# Minibinder variants against the transcriptional regulator BlaI

The target was the transcriptional regulator BlaI from Microbacteriaceae.

Target sequence: MSIGRQRPRGELEAAIMDALWDADDPLTAKDVVARIPDPRPALTTVLTVLERLGQKGLVTRSDEARALTFAPARSRTDHAASLMSGALAATKDREAALLRFAGTLDGDDLTALRRALGGGDRA

Starting binder sequence: SEAAVEELADTIKSYYFIVLDNVKAGEGSVEDSDDFVSFFLPDVSEEDKEEARELFKKALREGAEEELAGNENGGEEIFNKYRGEFKEIIRRNQ

All structures were computer-generated, and all effects on binding were predicted from them rather than measured.

## p.Ser14Ile+p.Phe39Tyr

With p.Ser14Ile+p.Phe39Tyr, the binder was expected to bind less tightly than the starting design, which remained the incumbent. Originally, Ser14 in binder helix 1 rested against target Leu68, and Phe39 in helix 2 lay against target Thr48 and Glu51. The mutant could not be placed reliably on the target. Both changes added bulk at contact positions, so crowding was plausible, but neither could be singled out.

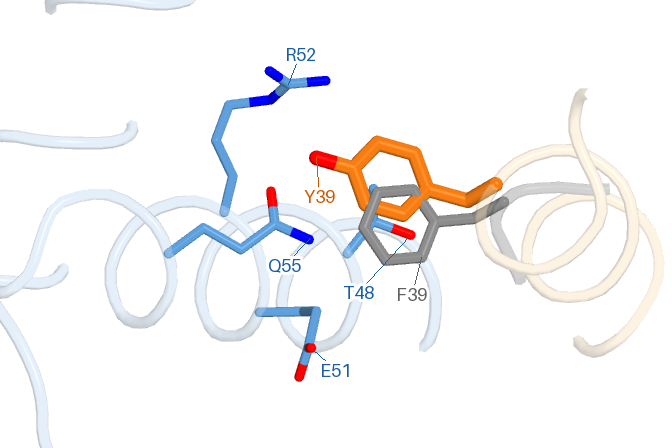
Close-up of p.Phe39Tyr on the incumbent's pose, with the old side chain gray, the new one orange, and target Thr48, Glu51, Arg52 and Gln55 blue. Dashes in these pictures mark polar contacts in a single prediction; some don't hold up in repeat predictions, and the text doesn't count them.

## p.Phe17His

With p.Phe17His, the modelled binder held the target less firmly. Phe17 in binder helix 1 had leaned on target Arg66, whereas the mutant had no dependable binding orientation. An aromatic face suits the flat, positively charged end of arginine, and the smaller, more polar histidine ring may have been a poorer partner.

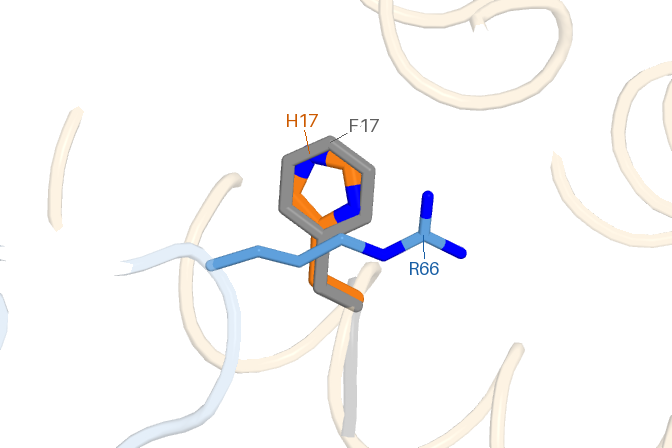
The p.Phe17His change overlaid on the incumbent's pose, beside target Arg66.

## p.Glu67Phe

Bearing p.Glu67Phe, the binder was predicted to bind less strongly. Glu67 in binder helix 3 had formed a salt bridge with target Arg66. Phenylalanine could not supply the negative charge, which probably contributed to the loss, although the mutant complex was too uncertain to show any new contacts.

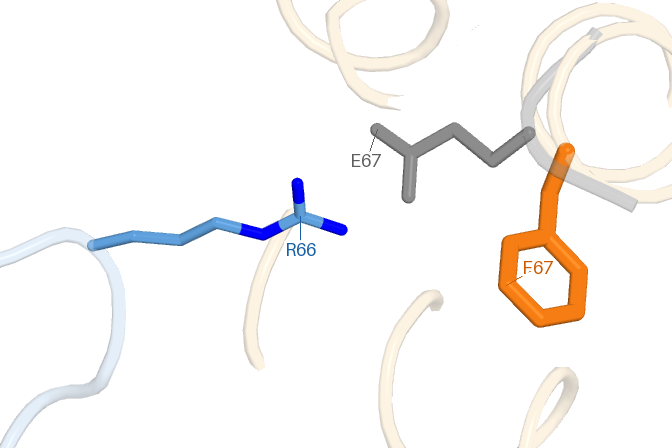
The p.Glu67Phe change overlaid on the incumbent's pose, with target Arg66.

## p.Phe17Gln+p.Phe36Val

For p.Phe17Gln+p.Phe36Val, the computed consequence for complex formation was a loss. The changes removed aromatic rings from binder position 17, next to target Arg66, and from position 36 in helix 2, next to target Leu47. No well-defined complex emerged. Reduced packing at either site could have been responsible.

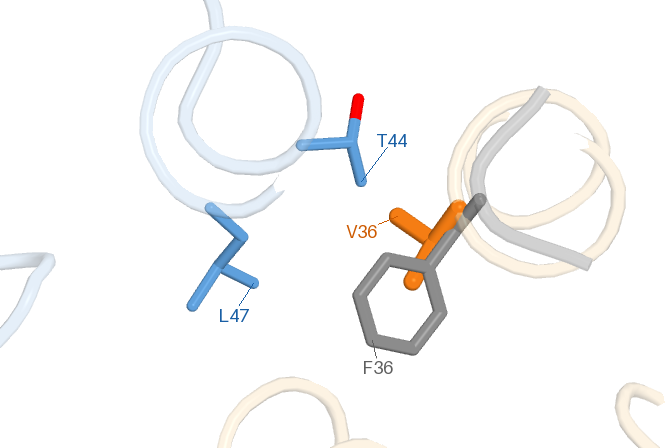
The p.Phe36Val change on the incumbent's pose, with target Thr44 and Leu47.

## p.Asn22Val+p.Phe36Leu

Predicted binding, given p.Asn22Val+p.Phe36Leu, dropped. In the incumbent, Asn22 of helix 1 contacted target Leu43, and Phe36 contacted target Leu47. Valine and leucine were chemically reasonable partners for these nonpolar residues, yet the mutant's placement was unreliable. The contacts did not explain the result.

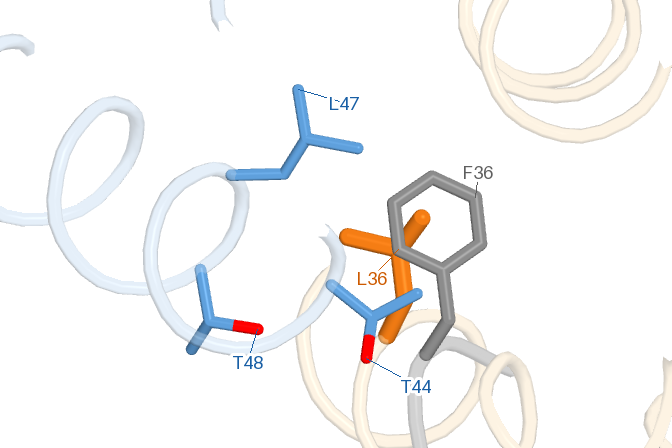
The p.Phe36Leu change with target Thr44, Leu47 and Thr48.

## p.Tyr15Ile+p.Asp32Ser

With p.Tyr15Ile+p.Asp32Ser, the binder was expected to bind less tightly. Tyr15 in binder helix 1 had nestled against target Leu47 and Leu68 while hydrogen bonding to Glu51 and Arg61. Asp32 in binder helix 2 had shared a backbone hydrogen bond with target Thr44. The mutant gave no trustworthy arrangement. Isoleucine could not reproduce the polar bonds of tyrosine, a possible cause that was not separable from the change at position 32.

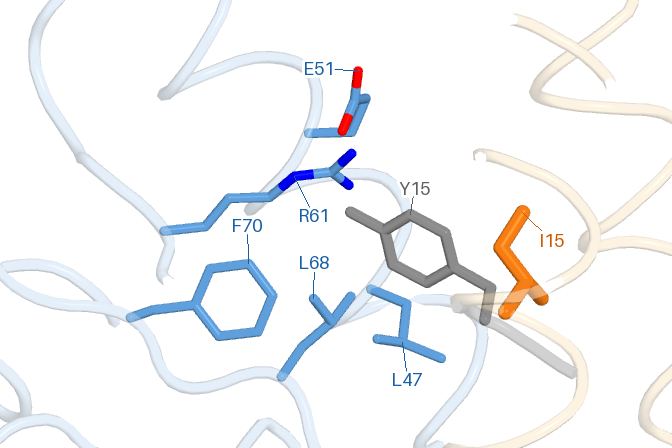
The p.Tyr15Ile change on the incumbent's pose, with target Leu47, Glu51, Arg61, Leu68 and Phe70.

## p.Phe39Lys

With p.Phe39Lys, the modelled binder held the target about as firmly, and the change was not kept. The binder shifted: where Phe39 had met target Thr48 and Glu51, Lys39 lay along target Thr44 and hydrogen bonded to it and to Thr45.

Binder Asp10 gained a salt bridge to target Arg61, and binder Ser14 a hydrogen bond to the backbone of target Leu68. However, binder Tyr15 and Ile18 both parted from Leu68, Ile18 also left target Leu47, and binder Glu7 approached the like-charged target Glu51. The gains and losses appeared to cancel.

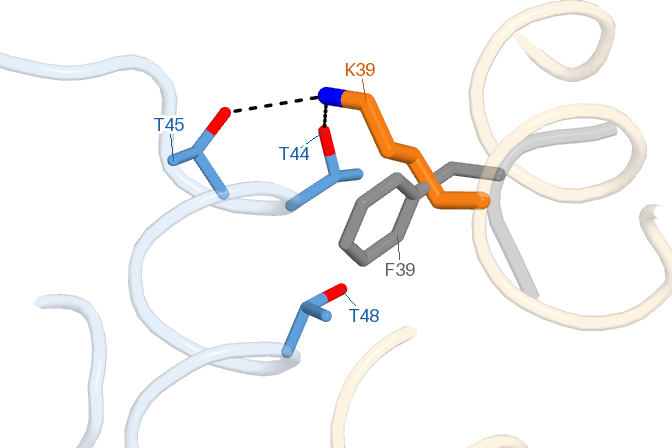
The p.Phe39Lys change, with the incumbent laid onto the mutant's pose beside target Thr44, Thr45 and Thr48.

## p.Phe17Gln+p.Val19Ala

Bearing p.Phe17Gln+p.Val19Ala, the binder was predicted to bind less strongly. Both changes lay in binder helix 1, where Phe17 had contacted target Arg66 and Val19 had only grazed target Leu47. The mutant's orientation was unresolved. Every mutant lacking Phe17 had fared worse, suggesting that the ring mattered in the starting design, although a cost from shortening Val19 could not be excluded.

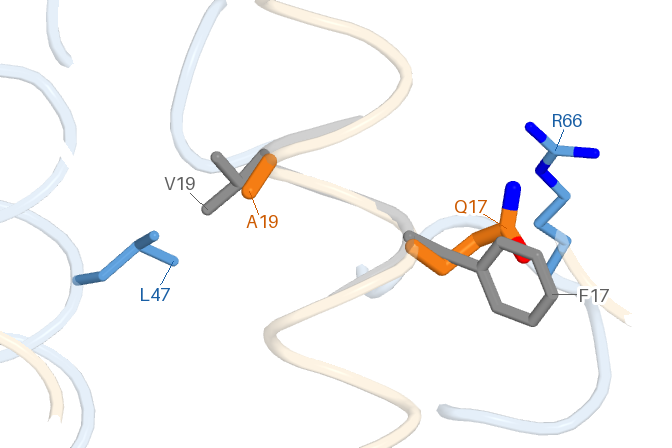
The p.Phe17Gln+p.Val19Ala changes on the incumbent's pose, with target Leu47 and Arg66.

## p.Phe40Ile

For p.Phe40Ile, the computed consequence for complex formation was a large gain, and this mutant became the incumbent. Phe40 in binder helix 2 had made no consistent target contact, and Ile40 only brushed target Glu51. Elsewhere, binder Phe17 gained contact with target Ala65, and binder Phe36 with target Thr48. The direct contact seemed too slight to explain the gain. Replacing the bulky ring with a smaller, branched side chain may instead have let neighbouring residues settle against the target.

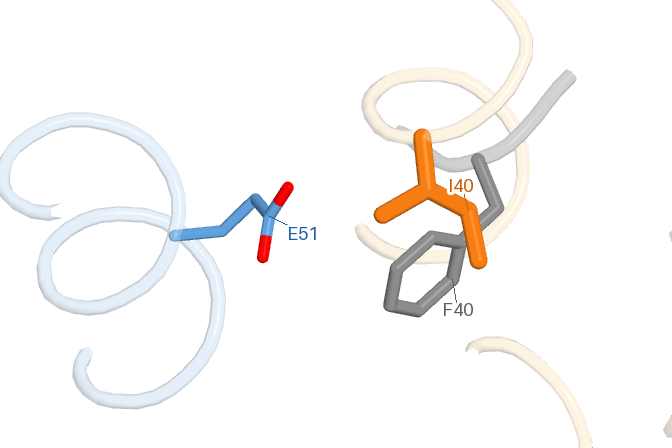
The p.Phe40Ile change beside target Glu51.

## p.Gly28Val+p.Phe36Leu

Predicted binding, given p.Gly28Val+p.Phe36Leu, dropped far below that of the new incumbent. Gly28, in a binder loop, had no regular partner, whereas Val28 reached target Leu43, and binder Ile18 lost its contact with that residue. Binder Leu36 kept the contacts of Phe36 with target Leu47 and Thr48. Glycine permits backbone angles that valine disfavors, so loop strain was one possible explanation, but the loop change was not tested alone.

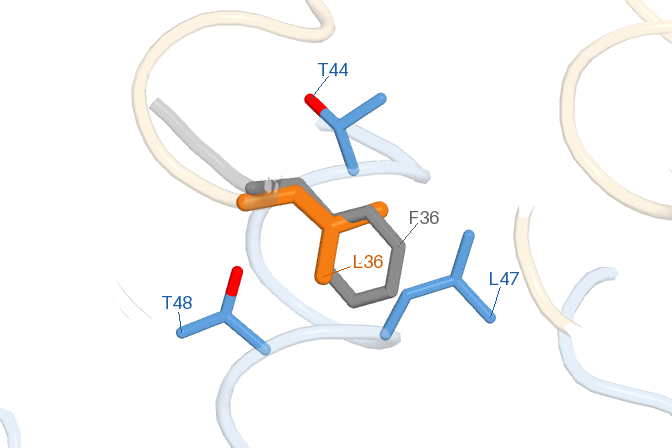
The p.Phe36Leu change beside target Thr44, Leu47 and Thr48.

## p.Phe36Leu+p.Phe39Thr

With p.Phe36Leu+p.Phe39Thr, the binder was expected to bind more tightly, and both changes joined Ile40 in the incumbent. Binder Leu36 stayed against target Leu47 and exchanged packing with target Thr48 for a backbone hydrogen bond. Binder Thr39 retained the contacts of Phe39 with target Thr48, Glu51 and Arg52, and added a backbone hydrogen bond with Gln55.

Binder Val19 also gained contact with target Thr44, while binder Phe17 and Ile18 drew away from target Ala65 and Leu43, respectively. The smaller side chains may have let helix 2 sit closer to the target, but the benefit could be assigned only to the pair.

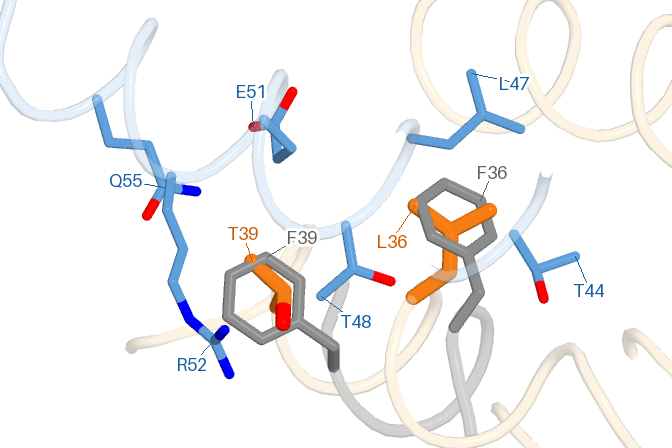
The p.Phe36Leu+p.Phe39Thr changes with target Thr44, Leu47, Thr48, Glu51, Arg52 and Gln55.

## p.Glu7Lys

With p.Glu7Lys, the modelled binder held the target about as firmly, and the incumbent was retained. Neither glutamate nor lysine at this position in binder helix 1 made a lasting contact with the target. The charge reversal was presumably too remote from the interface in this pose to matter.

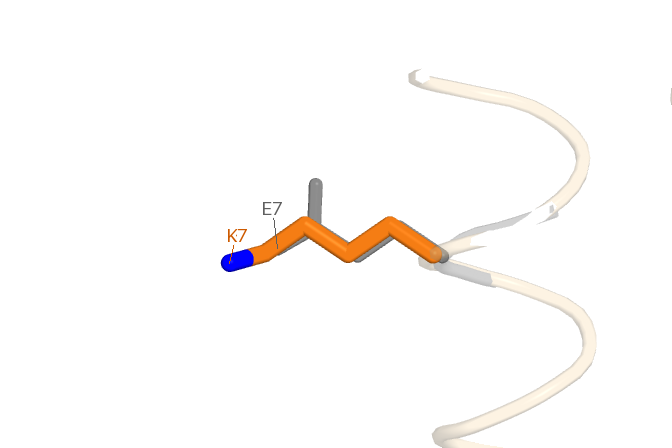
The p.Glu7Lys change, with no target residue near enough to be drawn.

## p.Asn22Ala

Bearing p.Asn22Ala, the binder was predicted to bind with essentially unchanged strength, and the change was not carried forward. Binder Asn22 had rested against target Leu43, which the shorter Ala22 scarcely reached. This suggested that the contact contributed little and that the asparagine amide was dispensable in this background.

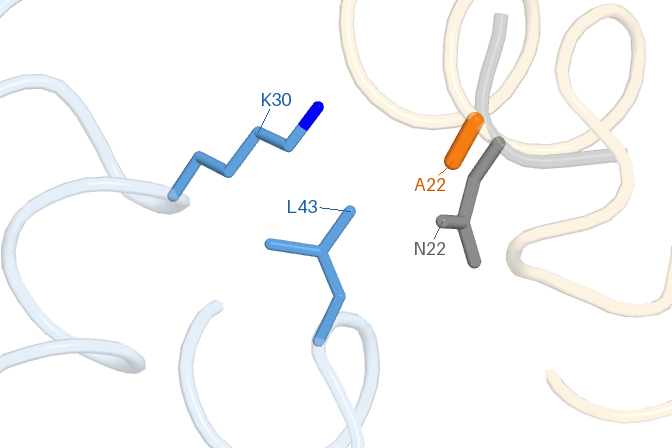
The p.Asn22Ala change with target Lys30 and Leu43.

## p.Tyr15Asn+p.Leu36Phe

For p.Tyr15Asn+p.Leu36Phe, the computed consequence for complex formation was a large loss. Binder Tyr15 had lain against target Leu47 and Glu51, hydrogen bonding to the latter, while binder Leu36 had engaged target Leu47 and Thr48. No credible complex was obtained for the mutant. Asparagine was probably too short and polar to replace tyrosine, although restoring the ring at position 36 may also have been costly.

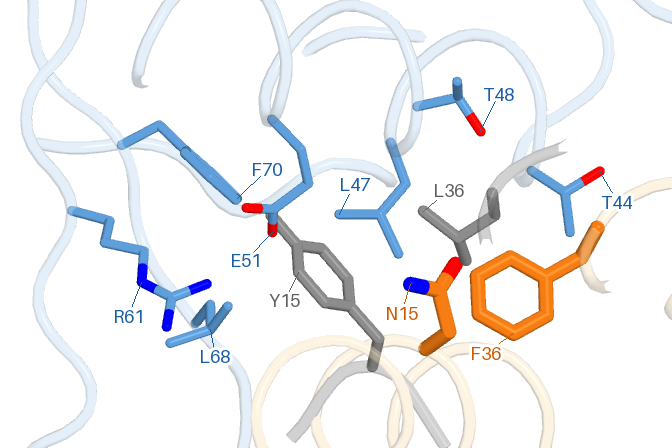
The p.Tyr15Asn+p.Leu36Phe changes with target Thr44, Leu47, Thr48, Glu51, Arg61, Leu68 and Phe70.

## p.Leu36Val

Predicted binding, given p.Leu36Val, stayed roughly level, and the incumbent kept Leu36. Binder Val36 contacted target Thr44 in place of Leu47 and Thr48, while binder Val19 lost touch with Thr44. Binder Tyr15 and Ile18 gained contact with target Phe70, and binder Phe17 with target Ala65. This repacking appeared to compensate for the shorter side chain.

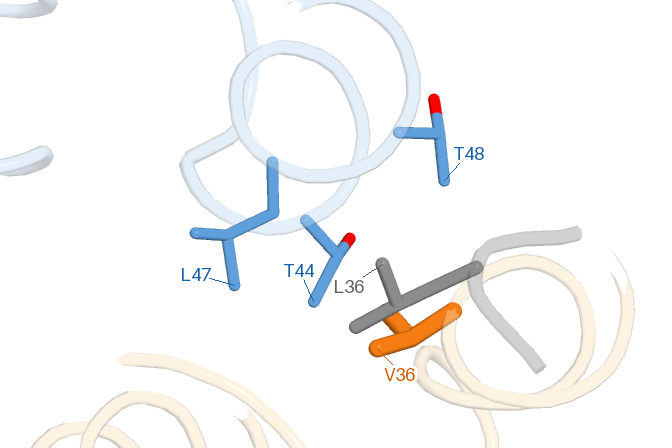
The p.Leu36Val change with target Thr44, Leu47 and Thr48.

## p.Leu36Tyr

With p.Leu36Tyr, the binder was expected to bind far less tightly. Binder Leu36 had fitted against target Leu47 and shared a backbone hydrogen bond with Thr48, whereas the mutant could not be positioned with any certainty. Earlier designs had accommodated phenylalanine here, so a ring alone was an incomplete explanation. The added hydroxyl may have been hard to bury, or the interface containing binder Thr39 may have left less room.

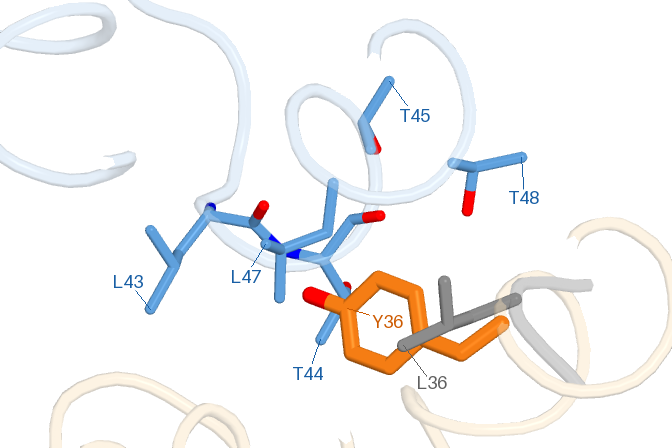
The p.Leu36Tyr change on the incumbent's pose, with target Leu43, Thr44, Thr45, Leu47 and Thr48.

## Final design and interface preferences

The best design carried p.Phe36Leu+p.Phe39Thr+p.Phe40Ile. Its predicted binding was far better than that of the starting design, and its interface was modelled with confidence.

Final binder sequence: SEAAVEELADTIKSYYFIVLDNVKAGEGSVEDSDDLVSTILPDVSEEDKEEARELFKKALREGAEEELAGNENGGEEIFNKYRGEFKEIIRRNQ

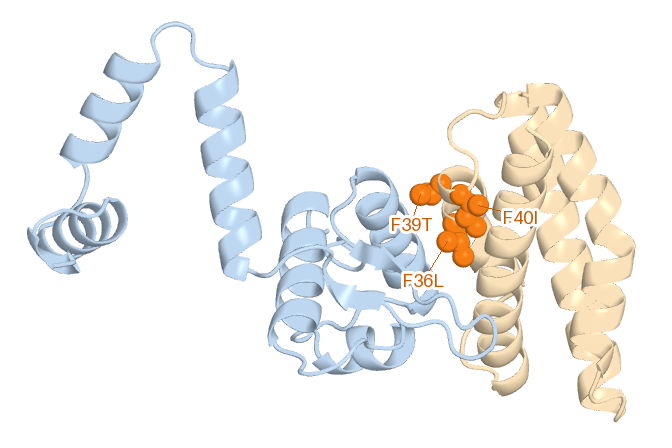
The whole final complex, with the target pale blue, the binder pale orange, and side chains that differ from the start as orange spheres.

The predictions favored a binder whose first two helices covered the target helix running through Leu43 to Gln55, together with nearby Leu68. On binder helix 1, they favored keeping Tyr15, which combined packing against target Leu47 with a hydrogen bond to Glu51, although it was only ever replaced alongside another change. Nonpolar Ile18 and Val19 of the binder covered target Leu47, Leu68 and Thr44, and the small binder Ser14 also adjoined Leu68. Polar links joined binder Thr11, Glu27 and Asp32 to target Arg61, Lys30 and Thr44, respectively. None of these was tested individually.

On binder helix 2, the predictions favored moderately sized side chains over a cluster of aromatic rings: leucine or valine at 36 together with threonine at 39, and isoleucine at 40, the only change to give a gain by itself. Binder positions 7 and 22 tolerated lysine and alanine, respectively.

The predictions disfavored tyrosine at binder position 36 and, less certainly, valine in place of the loop residue Gly28. They also favored retaining the binder's aromatic Phe17 and acidic Glu67, which engaged target Arg66 in the starting design, although neither was among the final interface contacts.